Designing a minibinder against a flagellar rod protein

A methionine offers its long, flexible, nonpolar side chain from one helix of our target, a flagellar basal body rod protein N-terminal domain-containing protein from Acidithiobacillus. A 72-residue helical minibinder is modelled against the surface around it.

The target sequence: MLQEVTYFGKALALRNAQLDVLTSNLANASTPGYKAKDLDFREAFAQALHTSGNQLGSLSHYIQYERGNSVGLDGNSVSPQQAMIQVTRTALDSEADESFAAGAAQNMIDAINTSTVY

The starting binder: PPSLAERFANSLEEHVVPPDEYVDELVEAAKRLAKKSPRMKSTIKVLLKVMKKEYPKHAETFQELYDELENN

Modelled complex:
């Protein structure tokens, strides 16, 4: 129960970090020379699960330039459509992670209130 | 059923403007998300600005929400 709250809490914090990276791509979709970045969520989350407590550790190792993007004449590699999908998906995943963390905390409270040893 | 994020992503991957029924749902989700934090509000404002440019059919709807968030 507490482990579930910690796991979903780490997922939420990591989604927020991912969201910052992806939002920067959107904000710079017309900035000359800007290269789109992302955060490797799967690898970063796997590492976060091996870190004690609620700490995420350094995330800079998992931020990379997006591969496969076309580079425009101004040197910009942001695809507005791709960036919109990524931001929308990540924002809604962040909301889902928050709901799962709250649900896990409530399940723990409910188990304590029943005073039942399992 | 598929989540709002999955439906929106599938529409963009097919290069189809989101159906009108999804736009209302997306607007309500954006309002809900924007209330969660100043960080999320800033992200939603950026998203709306790009969506207005990329989906002119719904630009007025996205602009109205953008203006609402700007004033709060």
């Amino acid at each position: 129960m507490l482990q579930e709250v910690t796991y979903f809490g780490k997922a939420l914090a990591l989604r927020n970090a991912q969201l910052d990276v992806l939002t920067s791509n959107l904000a710079n979709a017309s900035t000359p020379g800007y290269k789109a970045k992302d955060l490797d969520f799967r690898e970063a989350f796997a590492q976060a699960l091996h870190t004690s407590g609620n700490q995420l550790g350094s995330l800079s190792h998992y931020i990379q330039y997006e591969r496969g993007n076309s580079v425009g004449l101004d040197g910009n590699s942001v695809s507005p459509q791709q960036a919109m999908i990524q931001v929308t998906r990540t924002a809604l995943d962040s909301e889902a992670d928050e709901s799962f963390a709250a649900g896990a905390a409530q399940n723990m409270i409910d188990a304590i209130n029943t005073s039942t040893v399992y | 059923p598929p989540s709002l994020a999955e439906r929106f992503a599938n529409s963009l991957e097919e290069h189809v403007v989101p159906p009108d029924e999804y736009v209302d749902e997306l607007v309500e989700a954006a309002k809900r998300l924007a209330k969660k934090s100043p960080r999320m509000k800033s992200t939603i404002k950026v998203l709306l600005k790009v969506m207005k440019k990329e989906y002119p059919k719904h630009a007025e709807t996205f602009q109205e929400l953008y203006d609402e968030l700007e004033n709060n």

Every structure and binding outcome here is a computed prediction, not a measurement. The methionine, target M84, meets binder L12, L47, V50, M51, E54 and Y55. Each variant changes one binder residue and is compared with the template, meaning the best design so far.

Binder V46, in helix 3, rests against target T23, L26 and A27. What does V46->I do by adding one carbon? It is expected to help, and it joins the template. I46 keeps target L26 and A27 but leaves T23, so the gain may come from a better fit to the nonpolar part of that patch.

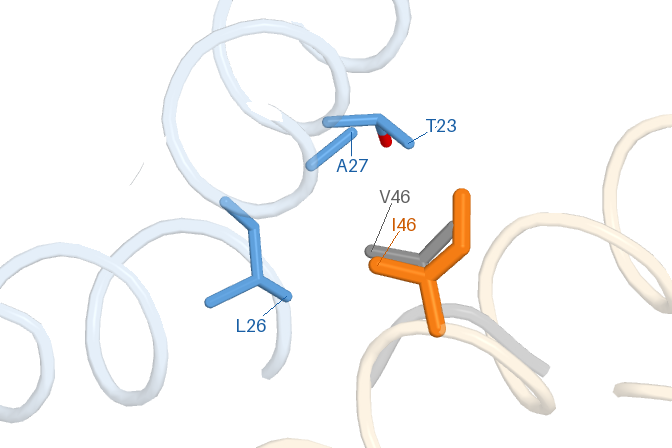
V46->I, with the old side chain in gray, the new one in orange, and target T23, L26 and A27 in blue. In every panel, a dashed line is a polar contact in that particular model; the discussion ignores those that don't recur across predictions.

One turn away, binder T43 touches target L19 and hydrogen bonds to T23. How does a larger hydroxyl-bearing residue fare in T43->Y? This variant is predicted to bind much more weakly. Y43 still touches both target residues, but its hydrogen bond goes to D20, and binder R32 stops packing against target E95. The ring probably needs more room than this spot offers.

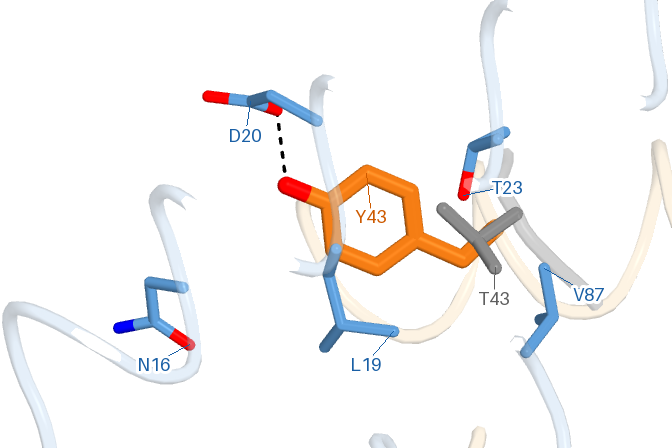
T43->Y beside target N16, L19, D20, T23 and V87.

In helix 1, binder F8 leans on target T88. What happens when F8->L removes the ring? The mutation is predicted to be helpful and is kept. L8 only grazes target T88 and L92, while target Q81 trades a hydrogen bond with binder E54 for one with the backbone of binder L12. Perhaps the smaller side chain lets the helix settle more comfortably.

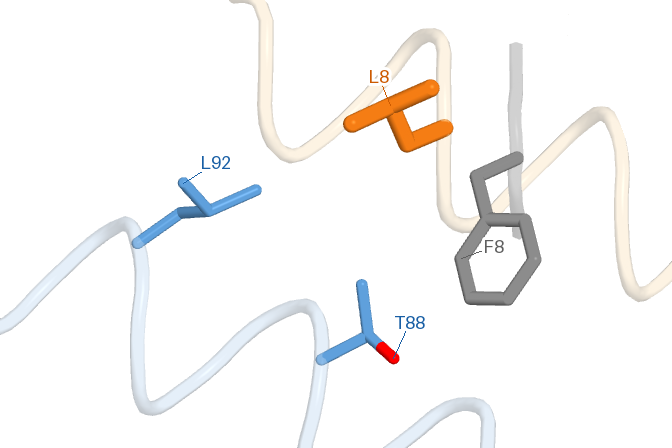
F8->L with target T88 and L92.

Binder L47, in helix 3, sits among target L26, M84 and V87. Does L47->F suit that hydrophobic patch? It is expected to hurt badly. The variant has no reliable modelled pose, so there are no new contacts to read, but a rigid ring may be too bulky here.

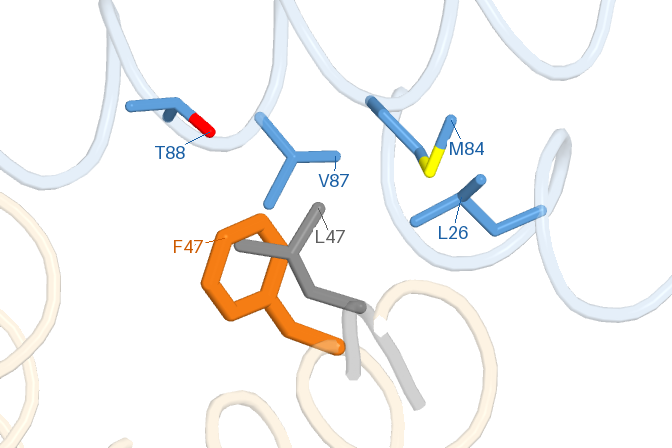
L47->F among target L26, M84, V87 and T88.

What about the same exchange in helix 1, L4->F, where the binder's leucine touches target L92? Weaker binding is predicted. F4 finds no stable contact, and packing is lost between binder A5 and target R89 and between binder R32 and target E95. Binder E13 gains a salt bridge to target R89 and binder H15 meets target Q81, but these apparently do not compensate.

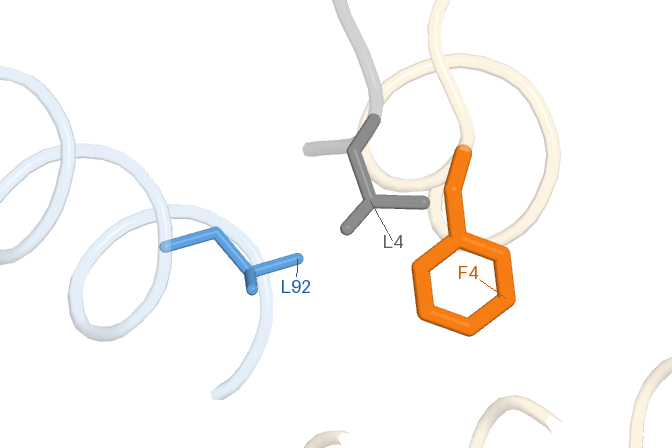
L4->F next to target L92.

Binder P1 begins the chain and has no lasting contact with the target. Does P1->S matter? The variant is predicted to bind more tightly and becomes the template. S1 has no lasting contact either, so the contacts do not explain the gain.

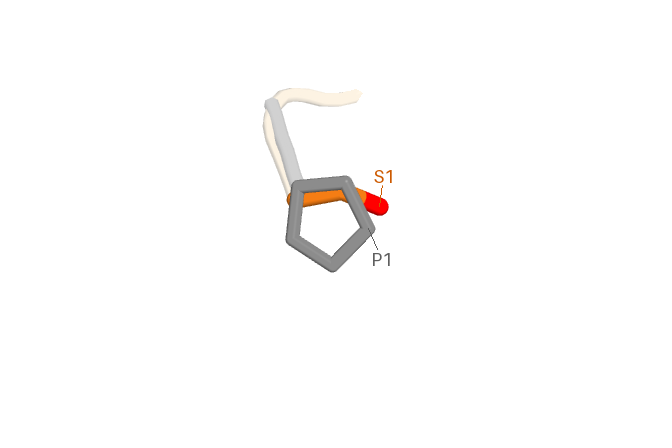
P1->S, with no target residue near enough to be drawn.

Binder N10, in helix 1, brushes target R89. What comes of placing a negative charge there with N10->D? The mutation is predicted to be harmful. D10 holds no steady contact, and the hydrogen bond to target Q81 shifts from binder L12 back to E54. A nearby opposite charge does not guarantee a salt bridge, though the cause of the loss is unclear.

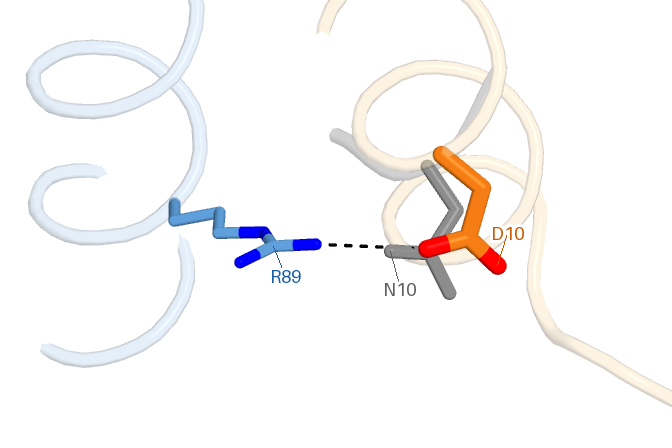
N10->D near target R89.

Next door, binder A9 lies against target R89. What if A9->G takes its methyl group away? This is expected to help, and G9 is carried forward. Glycine only skims the arginine, but binder L8 now nestles against target I85, T88 and R89. Although glycine usually destabilizes a helix, here it may let helix 1 sit better. That seems to outweigh the loss of the binder L12 hydrogen bond to target Q81 and of the packing of binder E13 and E54 on target I85 and P80, respectively.

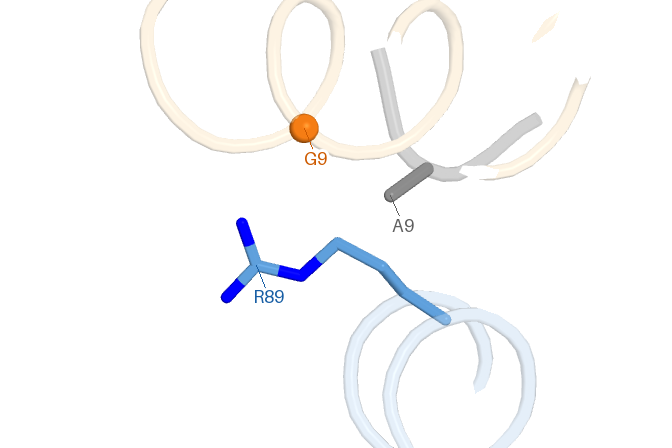
A9->G near target R89, with the old binder laid onto the new pose.

With binder L8 now against target I85, T88 and R89, how does restoring the ring through L8->F turn out? Binding is predicted to be far weaker. F8 retains only T88, while binder L12 loses target Q82 and Q86 and binder V17 loses target Q81. Both comparisons at this position suggest that phenylalanine interferes with the seating of helix 1.

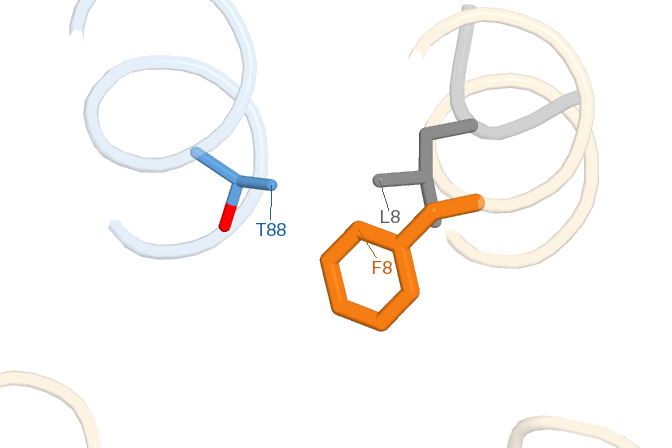
L8->F near target T88, with the old binder superimposed on the new pose.

Binder L47 now contacts target T88 as well as L26, M84 and V87. Would a smaller, more polar ring than phenylalanine fit, as in L47->H? It is predicted to be very harmful, and again no dependable pose emerges. Since the two rings differ in polarity, their flat, rigid shape is the likelier shared problem.

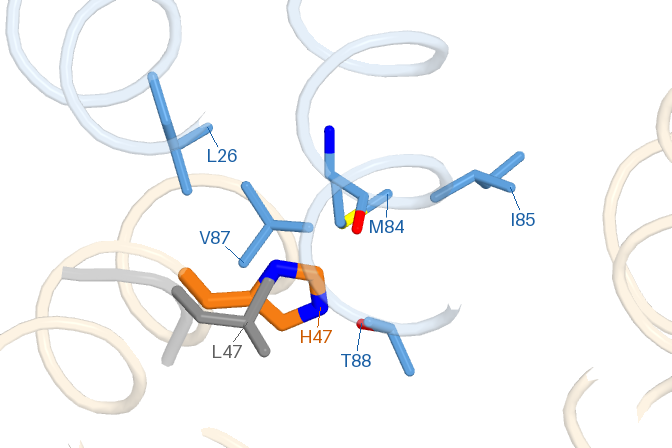
L47->H among target L26, M84, I85, V87 and T88.

In helix 2, binder A29 only just reaches target L92. What does the added bulk of A29->V bring? Little change is predicted, so the template keeps alanine. V29 does pack against target L92, but binder L33 loses that same partner and binder L47 loses target T88. The gain and the losses plausibly cancel.

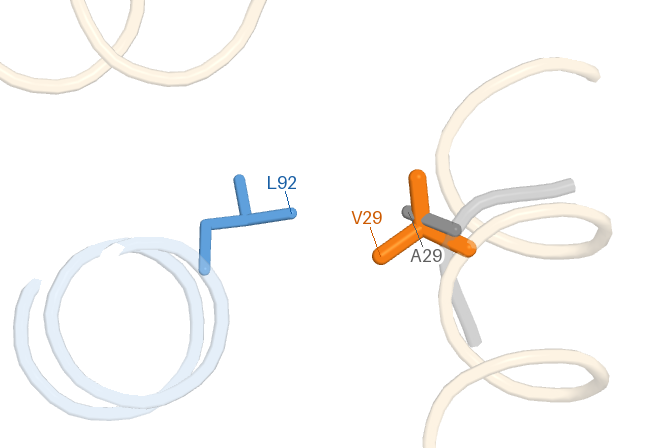
Binder mutation A29->V beside target L92.

Binder V50, in helix 3, touches target L26, P80 and M84. Is there room for V50->Y? The mutation is predicted to be harmless but no improvement, and valine stays. Y50 meets target L26, A29 and P80 and hydrogen bonds to the L26 backbone, while both it and binder Y55 lose target M84. This looks like an even trade.

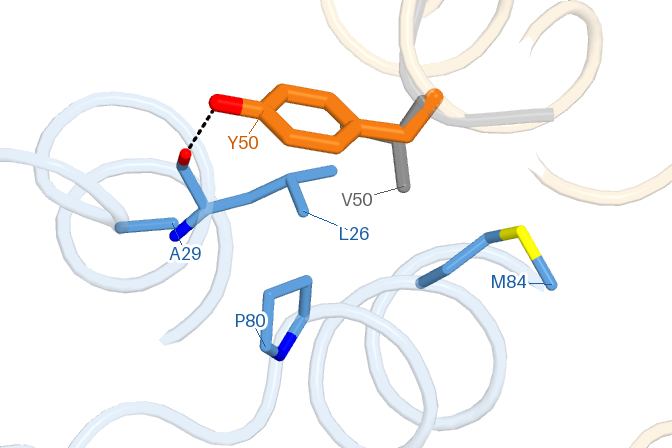
V50->Y with target L26, A29, P80 and M84.

How does a small polar amide do in L47->N, replacing the binder leucine that lies on target L26, M84, V87 and T88? It is expected neither to help nor to hurt, and the template retains leucine. N47 still packs against the first three and hydrogen bonds to T88 and the M84 backbone. Those bonds may repay the cost of burying an amide, and its roughly leucine-like outline suggests that shape matters more here than hydrophobicity.

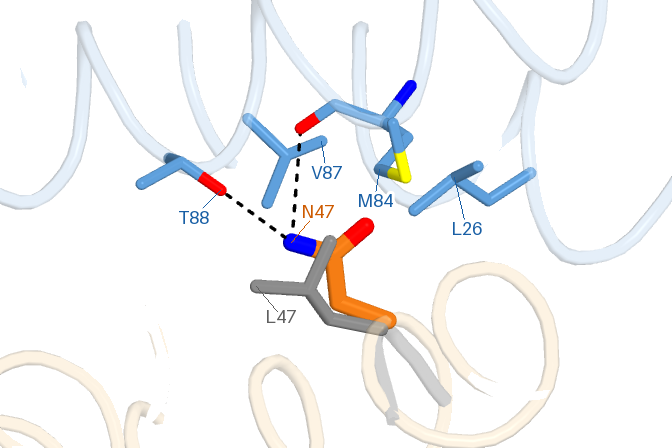
L47->N among target L26, M84, V87 and T88.

Binder L33, in helix 2, lies across target A91, L92 and E95. What changes with the unbranched side chain of L33->M? Predicted binding is about the same, so the mutation is not adopted. M33 keeps A91 and L92 but lets go of E95, and binder R39 picks up target N16. Either side chain seems able to cover the nonpolar patch.

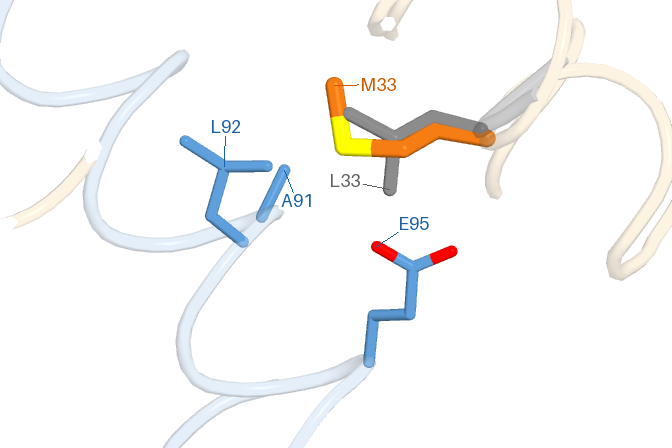
L33->M against target A91, L92 and E95.

Binder P18, in a loop, rests on target I85. How does P18->E play out? It is expected to hurt. E18 makes no stable contact, and although binder V17 takes over target I85, binder L47 loses target V87 and T88, and target P80 passes from binder V50 to E54. Proline may supply both a nonpolar surface and a stiff loop that helps position the binder.

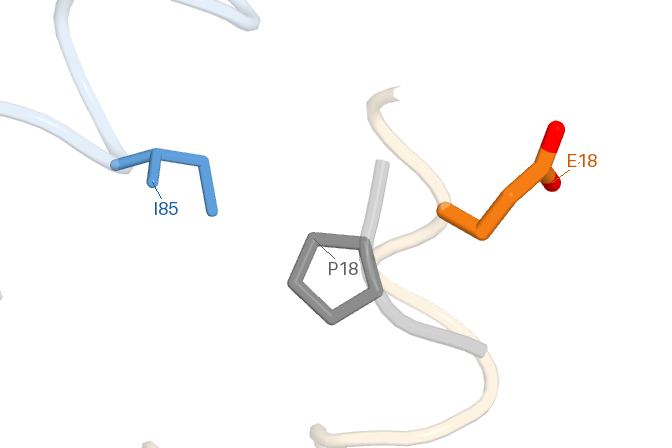
P18->E beside target I85.

Binder R39, in helix 3, forms a salt bridge with target D20. What follows from the shorter, mostly uncharged side chain of R39->H? It is predicted to be harmless, with no gain, so arginine remains. H39 hydrogen bonds to D20, while binder T43 loses its hydrogen bond to target T23. A polar partner for the aspartate may be enough.

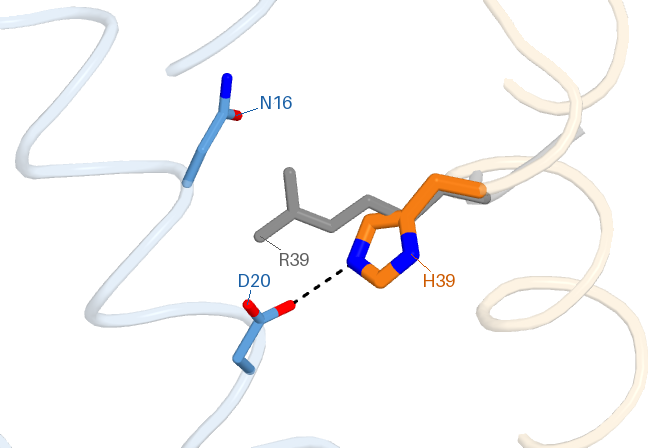
R39->H with target N16 and D20.

The best design overall carries P1->S, F8->L, A9->G and V46->I. It has a confidently modelled interface and is predicted to bind much more tightly than the starting binder.

Its sequence: SPSLAERLGNSLEEHVVPPDEYVDELVEAAKRLAKKSPRMKSTIKILLKVMKKEYPKHAETFQELYDELENN

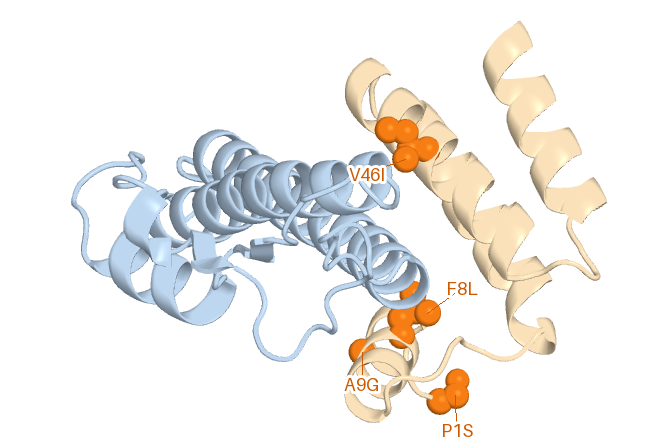
The whole final complex, with the target in pale blue, the binder in pale orange and the side chains that differ from the start as orange spheres.

What, then, does this target want? The predictions favor a mostly aliphatic face on binder helix 3, with I46, L47, V50 and M51 covering the surface around target L26 and M84. Binder position 47 suits a compact side chain, leucine or asparagine, whereas position 50 also accepts tyrosine. On binder helix 1 they favor leucine at 4 and 8 with glycine at 9, placing L4, L8 and L12 along the target stretch from Q82 to L92. Binder P18 covers target I85, and leucine or methionine at binder position 33 covers target A91 and L92. Serine is preferred at the start of the binder, for no evident reason.

Polar contacts border this core: binder R32 and K36 pair with target E95 and E98, binder T43 with target T23, binder E54 with target Q81, and arginine or histidine at binder position 39 with target D20. In the binder, the predictions argue against phenylalanine at 4 or 8, tyrosine at 43, aromatic rings at 47, aspartate at 10 and glutamate at 18. On the whole, they favor side chains that fit the available space over added bulk.